A protein surface that mixes charged side chains, greasy patches and a glycine-rich loop poses an awkward problem: a binder must push water aside and offer each group something worth the exchange. Here that surface belongs to a Roadblock/LAMTOR2 domain-containing protein from Nitrososphaerota, and the binder is a 116-residue nanobody.

Target: MQRNLCDKIIKLDRNIRFVGIVNNRGEVIEGGFQQGIEPLLDETAEQQMYIQSLWNLTTLESYSDKLGKVRYSITEHDKVTLMTFPLGDGILCLSVTPRANVNRIRDRVMQTIKKKPTSRKKKK

Starting nanobody: QLQLVESGGGLVQAGGSMRLSCAASGTILLMRVGWHRQAPGKQRELVAKIGSAKPEYDDSVKGRFTISRDNTKNTVYLQMNSLKVEDTAVYYCAAWRSYSLENAYWGQGTQVTVSS

Predicted starting complex, target first:
């Protein structure tokens, strides 16, 4: 199990407000808010939002035979952009500021989740 | 498995000051951290907590106690001023990631005794 995945992700960009791993029961098991960031929602509202995101992902993945796997989802609000990434047995959730480069952050997060090798393979 | 170790407790006269420290064995960057206390015969109660934003305090210590953290040293502090006899307790450092303390990490505690 990769420790501190959320610590890595929060450091990718200063516009990342929050990163969290949510299990299949809707519980945040890792992560938190960037330093200096005040949460916009209270804890009850945040938990309900995560449960809804899990349910939505389950529904969309029922179409995977026709549409392929869900790679990510993005919901843009005026005050925050929310991103959800499937993890198999849960989801990785981010919130970013309105000025964030959403595409760059998405790509960096996707690569971090995949744990692509950083070391060069030795060749003869 | 994060370990927390409190220090700085002891005996102090009423009206005095004391600073508690809590050293974490690993990163607390994204964790919520706090101090709880347990007086003899009473339940453990929240004193102060801090996450990413402003600290929160129990009403009984507002204006007298200040929680702070140094994420580069993985250390949490509690500055206690204008101490009262009723502040006498064992003080525990805690760190957690969830909305509740169910899976929090706890230190072993440090005794603070305020004499009149």
């Amino acid at each position: 199990m990769q420790r501190n995945l959320c610590d890595k992700i929060i450091k990718l960009d200063r516009n990342i407000r929050f990163v969290g791993i949510v299990n299949n029961r809707g519980e945040v098991i890792e992560g938190g808010f960037q330093q200096g960031i005040e949460p916009l929602l209270d804890e009850t509202a945040e938990q309900q939002m995560y449960i809804q995101s899990l349910w939505n992902l389950t529904t969309l993945e029922s179409y995977s035979d026709k549409l392929g796997k869900v790679r990510y989802s993005i919901t843009e609000h005026d005050k925050v952009t929310l991103m959800t990434f499937p993890l198999g047995d849960g989801i990785l959730c981010l919130s970013v500021t309105p000025r964030a480069n959403v595409n760059r952050i998405r790509d960096r997060v996707m690569q971090t989740i995949k744990k692509k090798p950083t070391s060069r393979k030795k060749k003869k | 498995q994060l370990q927390l170790v409190e220090s700085g407790g002891g005996l102090v006269q009423a009206g005095g000051s004391m600073r508690l420290s809590c050293a974490a064995s690993g990163t607390i960057l994204l964790m919520r951290v706090g101090w709880h206390r347990q007086a003899p015969g009473k339940q453990r109660e929240l004193v102060a907590k801090i996450g990413s934003a402003k600290p929160e305090y129990d009403d009984s210590v507002k204006g007298r106690f200040t929680i702070s953290r140094d994420n580069t040293k993985n250390t949490v502090y509690l500055q206690m001023n204008s101490l009262k006899v009723e502040d006498t307790a064992v003080y525990y450092c805690a760190a957690w990631r969830s909305y509740s303390l169910e899976n929090a990490y706890w230190g072993q505690g440090t005794q603070v005794t305020v004499s009149s």

Nothing was assayed; all structures and binding effects are a model's predictions. Numbering runs sequentially along each chain, without an antibody scheme. Each trial alters the parent sequence, meaning the best binder so far. At the outset, the model cannot place the nanobody on the target with confidence.

The p.Leu30Ile + p.Lys54Arg + p.Arg97Asn variant of the binder is predicted to lose affinity. It changes one residue in each binding loop (CDR1, CDR2 and CDR3), but neither it nor the parent sequence docks reliably, so contacts cannot explain the loss.

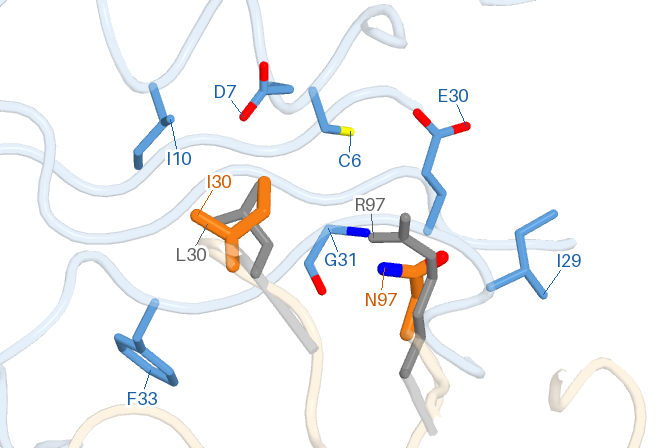
The p.Leu30Ile + p.Arg97Asn substitutions, with old side chains gray, new ones orange, and target residues including Asp7, Ile10 and Glu30 blue. Only one of the repeated predictions is pictured each time, with dashes for its possible hydrogen bonds; the text counts only contacts that most of the models share.

Predicted binding after p.Leu29Thr is about the same. This CDR1 side chain becomes smaller and more polar, the binder's placement remains uncertain, and the starting sequence stays.

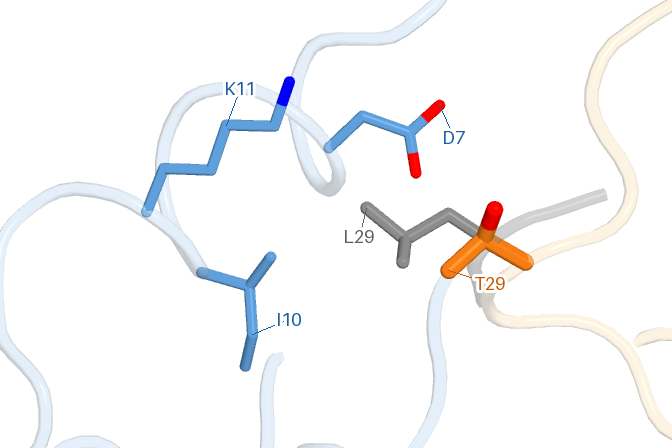
Binder p.Leu29Thr with target Asp7, Ile10 and Lys11.

With p.Arg97Tyr, the binder is a far stronger predicted hit than the parent sequence. It now has a defined pose, in which Tyr97 of CDR3 lies against target Ile29, Glu30 and Gly31. Glycine leaves the backbone accessible, and a flat ring plausibly covers this stretch better than a flexible, charged arginine. This variant becomes the parent sequence.

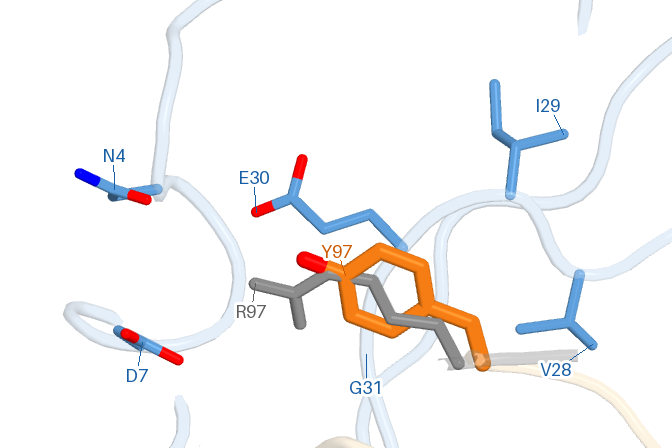
Binder p.Arg97Tyr with target Ile29, Glu30, Gly31 and their neighbours.

In the model, p.Thr27Met + p.Ser52Tyr + p.Tyr99His renders the binder far less potent at binding the target. Met27 touches target Asp7 but lacks threonine's hydrogen bond to it. In CDR2, Tyr52 keeps contact with target Phe33 and reaches Pro39, yet forfeits serine's hydrogen bonds to the backbone of Gly36 and Ile37. His99 gains a hydrogen bond to target Glu43. The lost bonds may outweigh that gain, though no single substitution can be blamed.

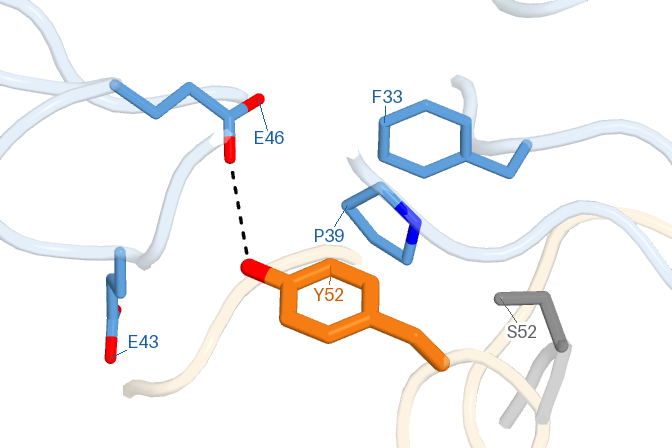
Binder p.Ser52Tyr with target Phe33 and Pro39, the old binder overlaid on the new pose.

The p.Val33Leu + p.Pro55Ala + p.Ser98Gly variant gains a great deal of predicted affinity. Binder positions 33 in CDR1 and 55 in CDR2 make no lasting target contact before or after, and Gly98 in CDR3 only grazes target Val28, where serine rested against it. Those contacts do not explain the gain; perhaps the loops settle more comfortably. All three substitutions are carried forward, their separate contributions unknown.

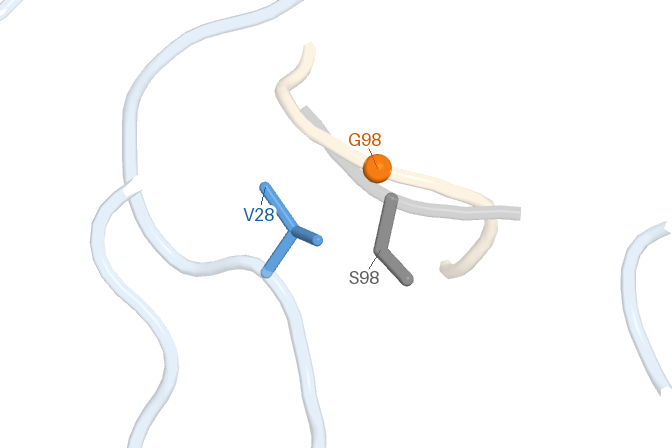
Binder p.Ser98Gly with target Val28.

Computed binding after p.Ala53Gly + p.Tyr97Arg + p.Tyr99Phe is far weaker. Gly53 gives up alanine's contact with target Glu38, Arg97 trades the ring's broad contact for salt bridges to target Asp7 and Glu30, and Phe99 touches more residues but loses the hydrogen bond to target Glu46. The pose shifts, bringing new contacts elsewhere while breaking both hydrogen bonds of binder Ser52. Extra salt bridges need not add up to a better interface.

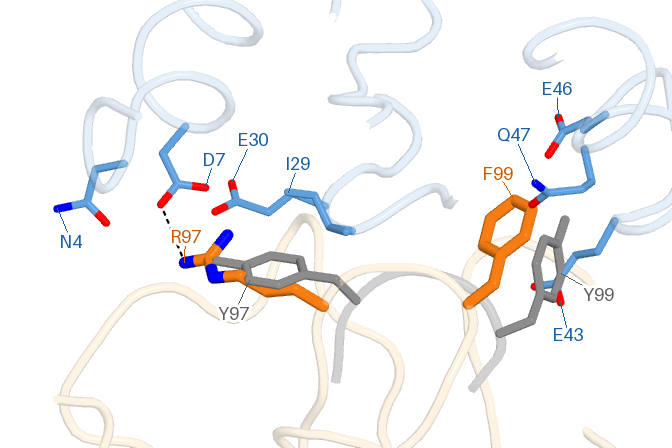
Binder p.Tyr97Arg + p.Tyr99Phe with target Asp7, Glu30, Glu43 and Glu46.

With p.Ala53Leu, the binder is predicted to be a comparable hit to the parent sequence. The larger CDR2 side chain keeps contact with target Glu38 and adds Gly36, while binder Tyr97 picks up a hydrogen bond to target Asn4. There seems to be room for leucine but little reward, so alanine stays.

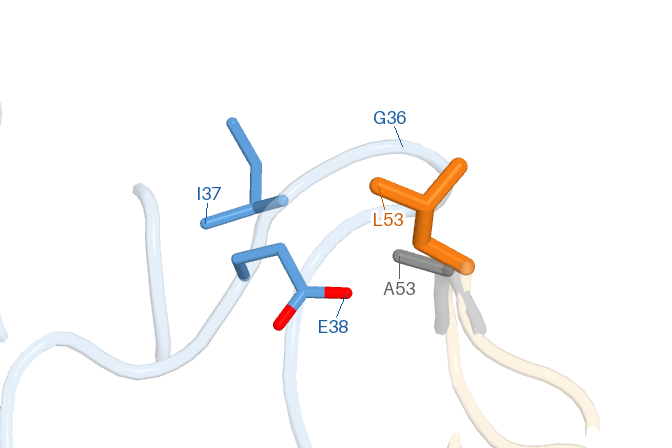
Binder p.Ala53Leu with target Gly36, Ile37 and Glu38.

The p.Ser52Asn substitution is expected to make the binder less potent at binding. Asparagine preserves the contact with target Phe33 and the backbone-to-backbone bond with Gly36, but loses the hydrogen bond to the Ile37 backbone. Serine's short hydroxyl probably fits a geometry that the longer amide cannot match.

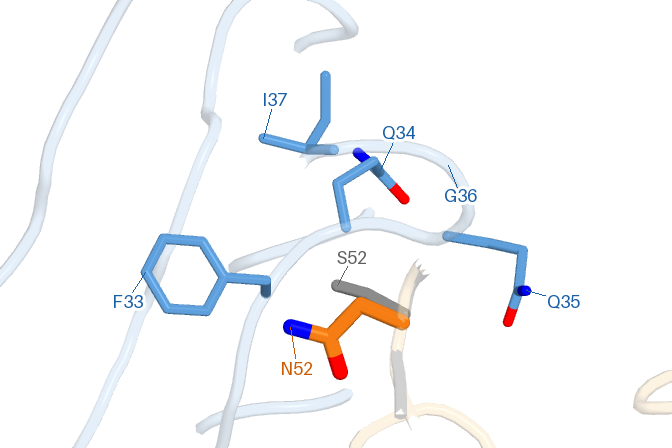
Binder p.Ser52Asn with the target loop from Phe33 to Ile37.

The p.Tyr99Glu variant loses predicted affinity. In the parent sequence, this CDR3 tyrosine leans on target Glu43 and Glu46, both in a helix, and hydrogen-bonds to Glu46. Glutamate drops that bond and sets a negative charge beside two others. Repulsion is a likely cost, and a new salt bridge from binder Arg32 to target Glu43 does not make up the difference.

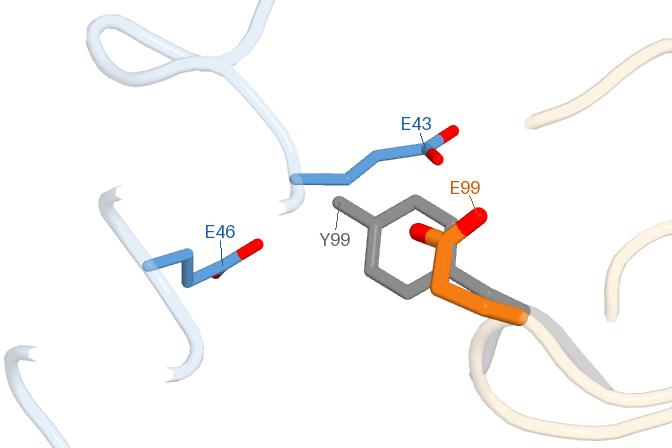
Binder p.Tyr99Glu with target Glu43 and Glu46.

Modelled binding after p.Leu29Ile + p.Leu30Phe + p.Tyr105Phe is far weaker, and the binder no longer docks convincingly. Beforehand, its Leu29 and CDR3 Tyr105 merely brush the target, whereas Leu30 nestles among target Cys6, Asp7, Ile10, Gly31 and Gly32. Phenylalanine might overfill that niche, but this trial does not isolate it.

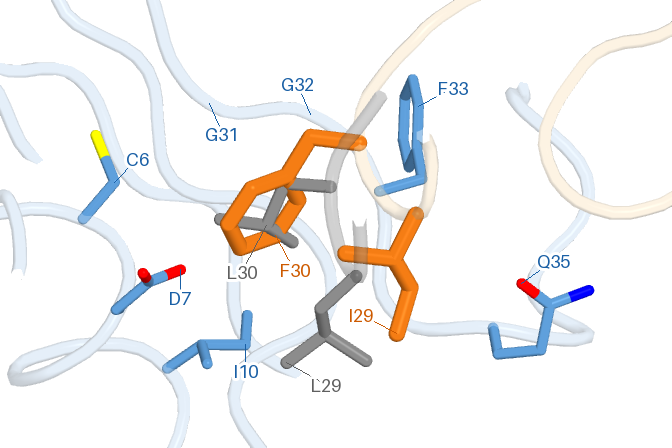
Binder p.Leu29Ile + p.Leu30Phe with target Cys6, Asp7, Ile10, Gly31 and Gly32.

With p.Ser52Glu + p.Lys54Ile + p.Tyr97Val, the binder is a far weaker predicted hit. The three original residues all touch the target between Ile29 and Glu38. Their replacements land elsewhere in a different pose: Glu52 on target Trp55, Ile54 just reaching Tyr63, and Val97 against Asn24, Ile51 and Leu54. Changing several loop contacts together appears to undo the original grip.

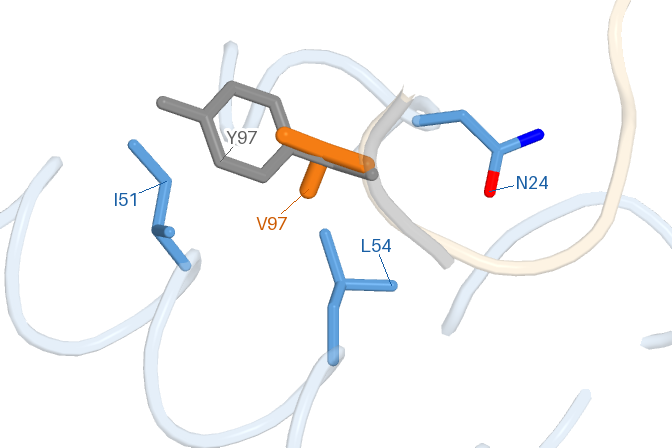
Binder p.Tyr97Val with target Asn24, Ile51 and Leu54, the old binder overlaid on the new pose.

The model suggests that p.Thr27Arg + p.Ala53Val + p.Tyr99Asp leaves the binder far less potent at binding. In the parent sequence, the Thr27 backbone hydrogen-bonds to target Arg3, Ala53 meets target Glu38, and Tyr99 meets the glutamate pair. The variant has no trustworthy pose, so repulsion from Asp99 is only one possible cause.

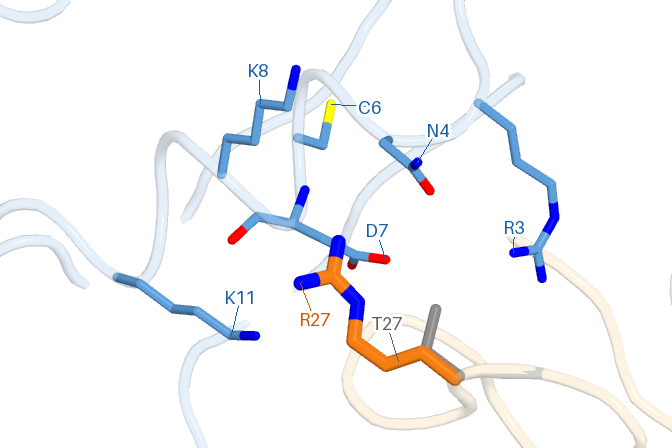
Binder p.Thr27Arg with target Arg3, Asn4 and Asp7, the variant overlaid on the earlier design's pose.

The p.Tyr97Arg variant suffers a large loss of predicted affinity. Arginine still touches target Glu30 but leaves Ile29 and Gly31, and added contacts from binder Ala53 and Tyr99 do not compensate. This lone reversal supports the idea that the ring's coverage matters more here than a positive charge near a glutamate.

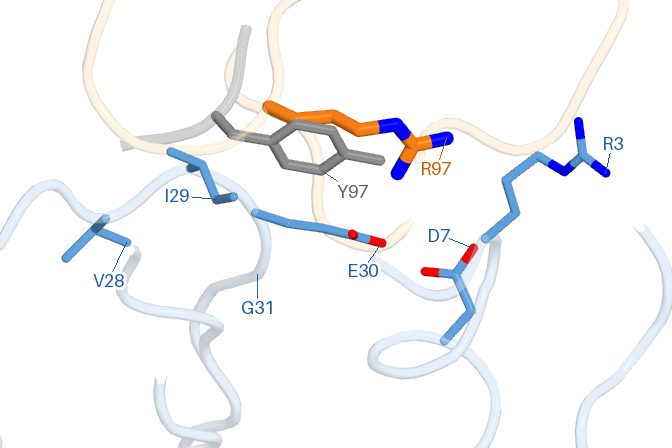
Binder p.Tyr97Arg with target Ile29, Glu30 and Gly31.

Predicted binding after p.Ser52Asp is far weaker. Aspartate touches target Gln35 and bonds to the Gly36 backbone, but loses Phe33 and the Ile37 bond. Binder Ala53 also lets go of target Glu38, and the binder's framework Asn71 loses its hydrogen bond to Gln35. A carboxylate cannot donate a hydrogen bond as serine does, which may unsettle the whole neighbourhood.

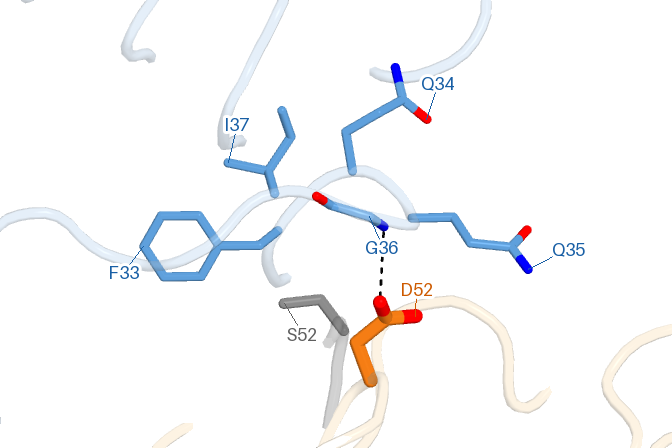
Binder p.Ser52Asp with target Phe33, Gln35, Gly36 and Ile37.

With p.Tyr99Asp, the binder is a weaker computed hit than the parent sequence. Like glutamate, aspartate loses the bond to target Glu46 and sits close to both Glu43 and Glu46, while binder Arg32 again gains a salt bridge to Glu43. Two acids of different lengths fare alike, pointing to their charge, the missing tyrosine, or both.

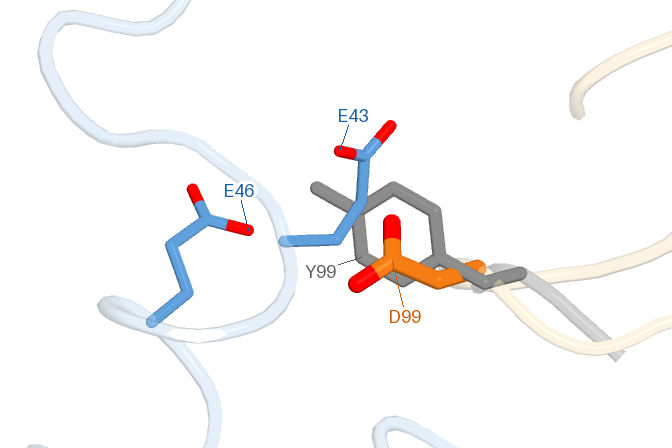
Binder p.Tyr99Asp with target Glu43 and Glu46.

The p.Ser52Glu substitution is predicted to render the binder far less potent at binding. Glutamate keeps the contact with target Phe33 and the Gly36 backbone bond but loses the Ile37 bond, just as asparagine does. Contacts alone therefore miss why it fares worse. Since aspartate is also very costly, negative charge against this loop is a reasonable suspect.

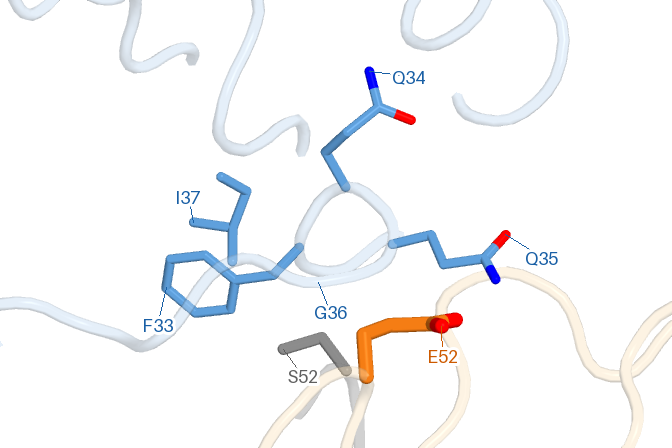
Binder p.Ser52Glu with target Phe33, Gly36 and Ile37.

The p.Leu29Trp variant roughly keeps its predicted affinity. Leucine skims target Asp7, Ile10 and Lys11; tryptophan instead hydrogen-bonds to Gln34, rests on Gln35 and bonds to it through its own backbone. Meanwhile, binder Leu30 loses contact with target Asp7. With threonine also neutral earlier, position 29 looks permissive, and the substitution is not kept.

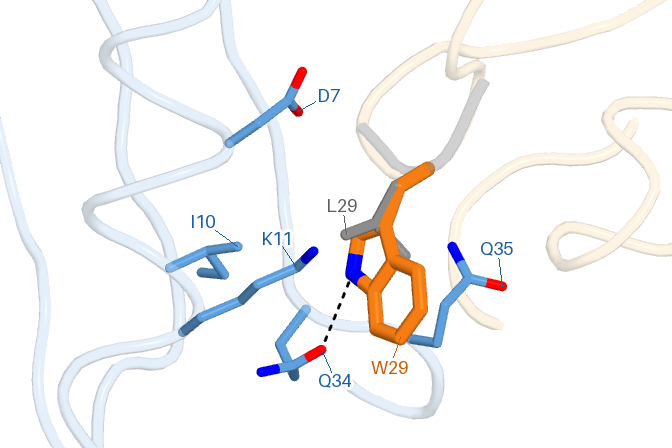
Binder p.Leu29Trp with target Asp7, Ile10, Lys11, Gln34 and Gln35.

The best design overall carries p.Val33Leu + p.Pro55Ala + p.Arg97Tyr + p.Ser98Gly. It has a confidently modelled interface and is predicted to bind far better than the start.

Final nanobody: QLQLVESGGGLVQAGGSMRLSCAASGTILLMRLGWHRQAPGKQRELVAKIGSAKAEYDDSVKGRFTISRDNTKNTVYLQMNSLKVEDTAVYYCAAWYGYSLENAYWGQGTQVTVSS

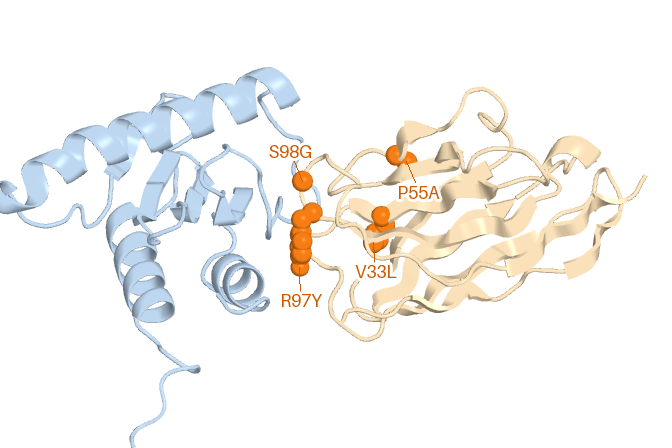
The final complex, with the target pale blue, the binder pale orange, and side chains that differ from the start as orange spheres.

For this target, the predictions favor a binder that follows the loop from Ile29 to Glu38 closely. They prefer tyrosine at binder position 97 to cover target Ile29 through Gly31, and a small, neutral serine at 52 to bond with the target backbone at Gly36 and Ile37. Binder Leu30 supplies hydrophobic contact between helix and loop, though it is never changed alone, and Tyr99 offers an uncharged ring and a hydrogen bond to the target's glutamate pair. Binder Thr27, Ala53, Lys54 and Asn71 add supporting contacts, while Leu33, Ala55 and Gly98 are favored as a set.

Binder positions 29 and 53 accept larger side chains without a clear predicted benefit. The choices to avoid are acids at 52 or 99, larger replacements for Ser52, and arginine at 97, however inviting the target's nearby negative charges look.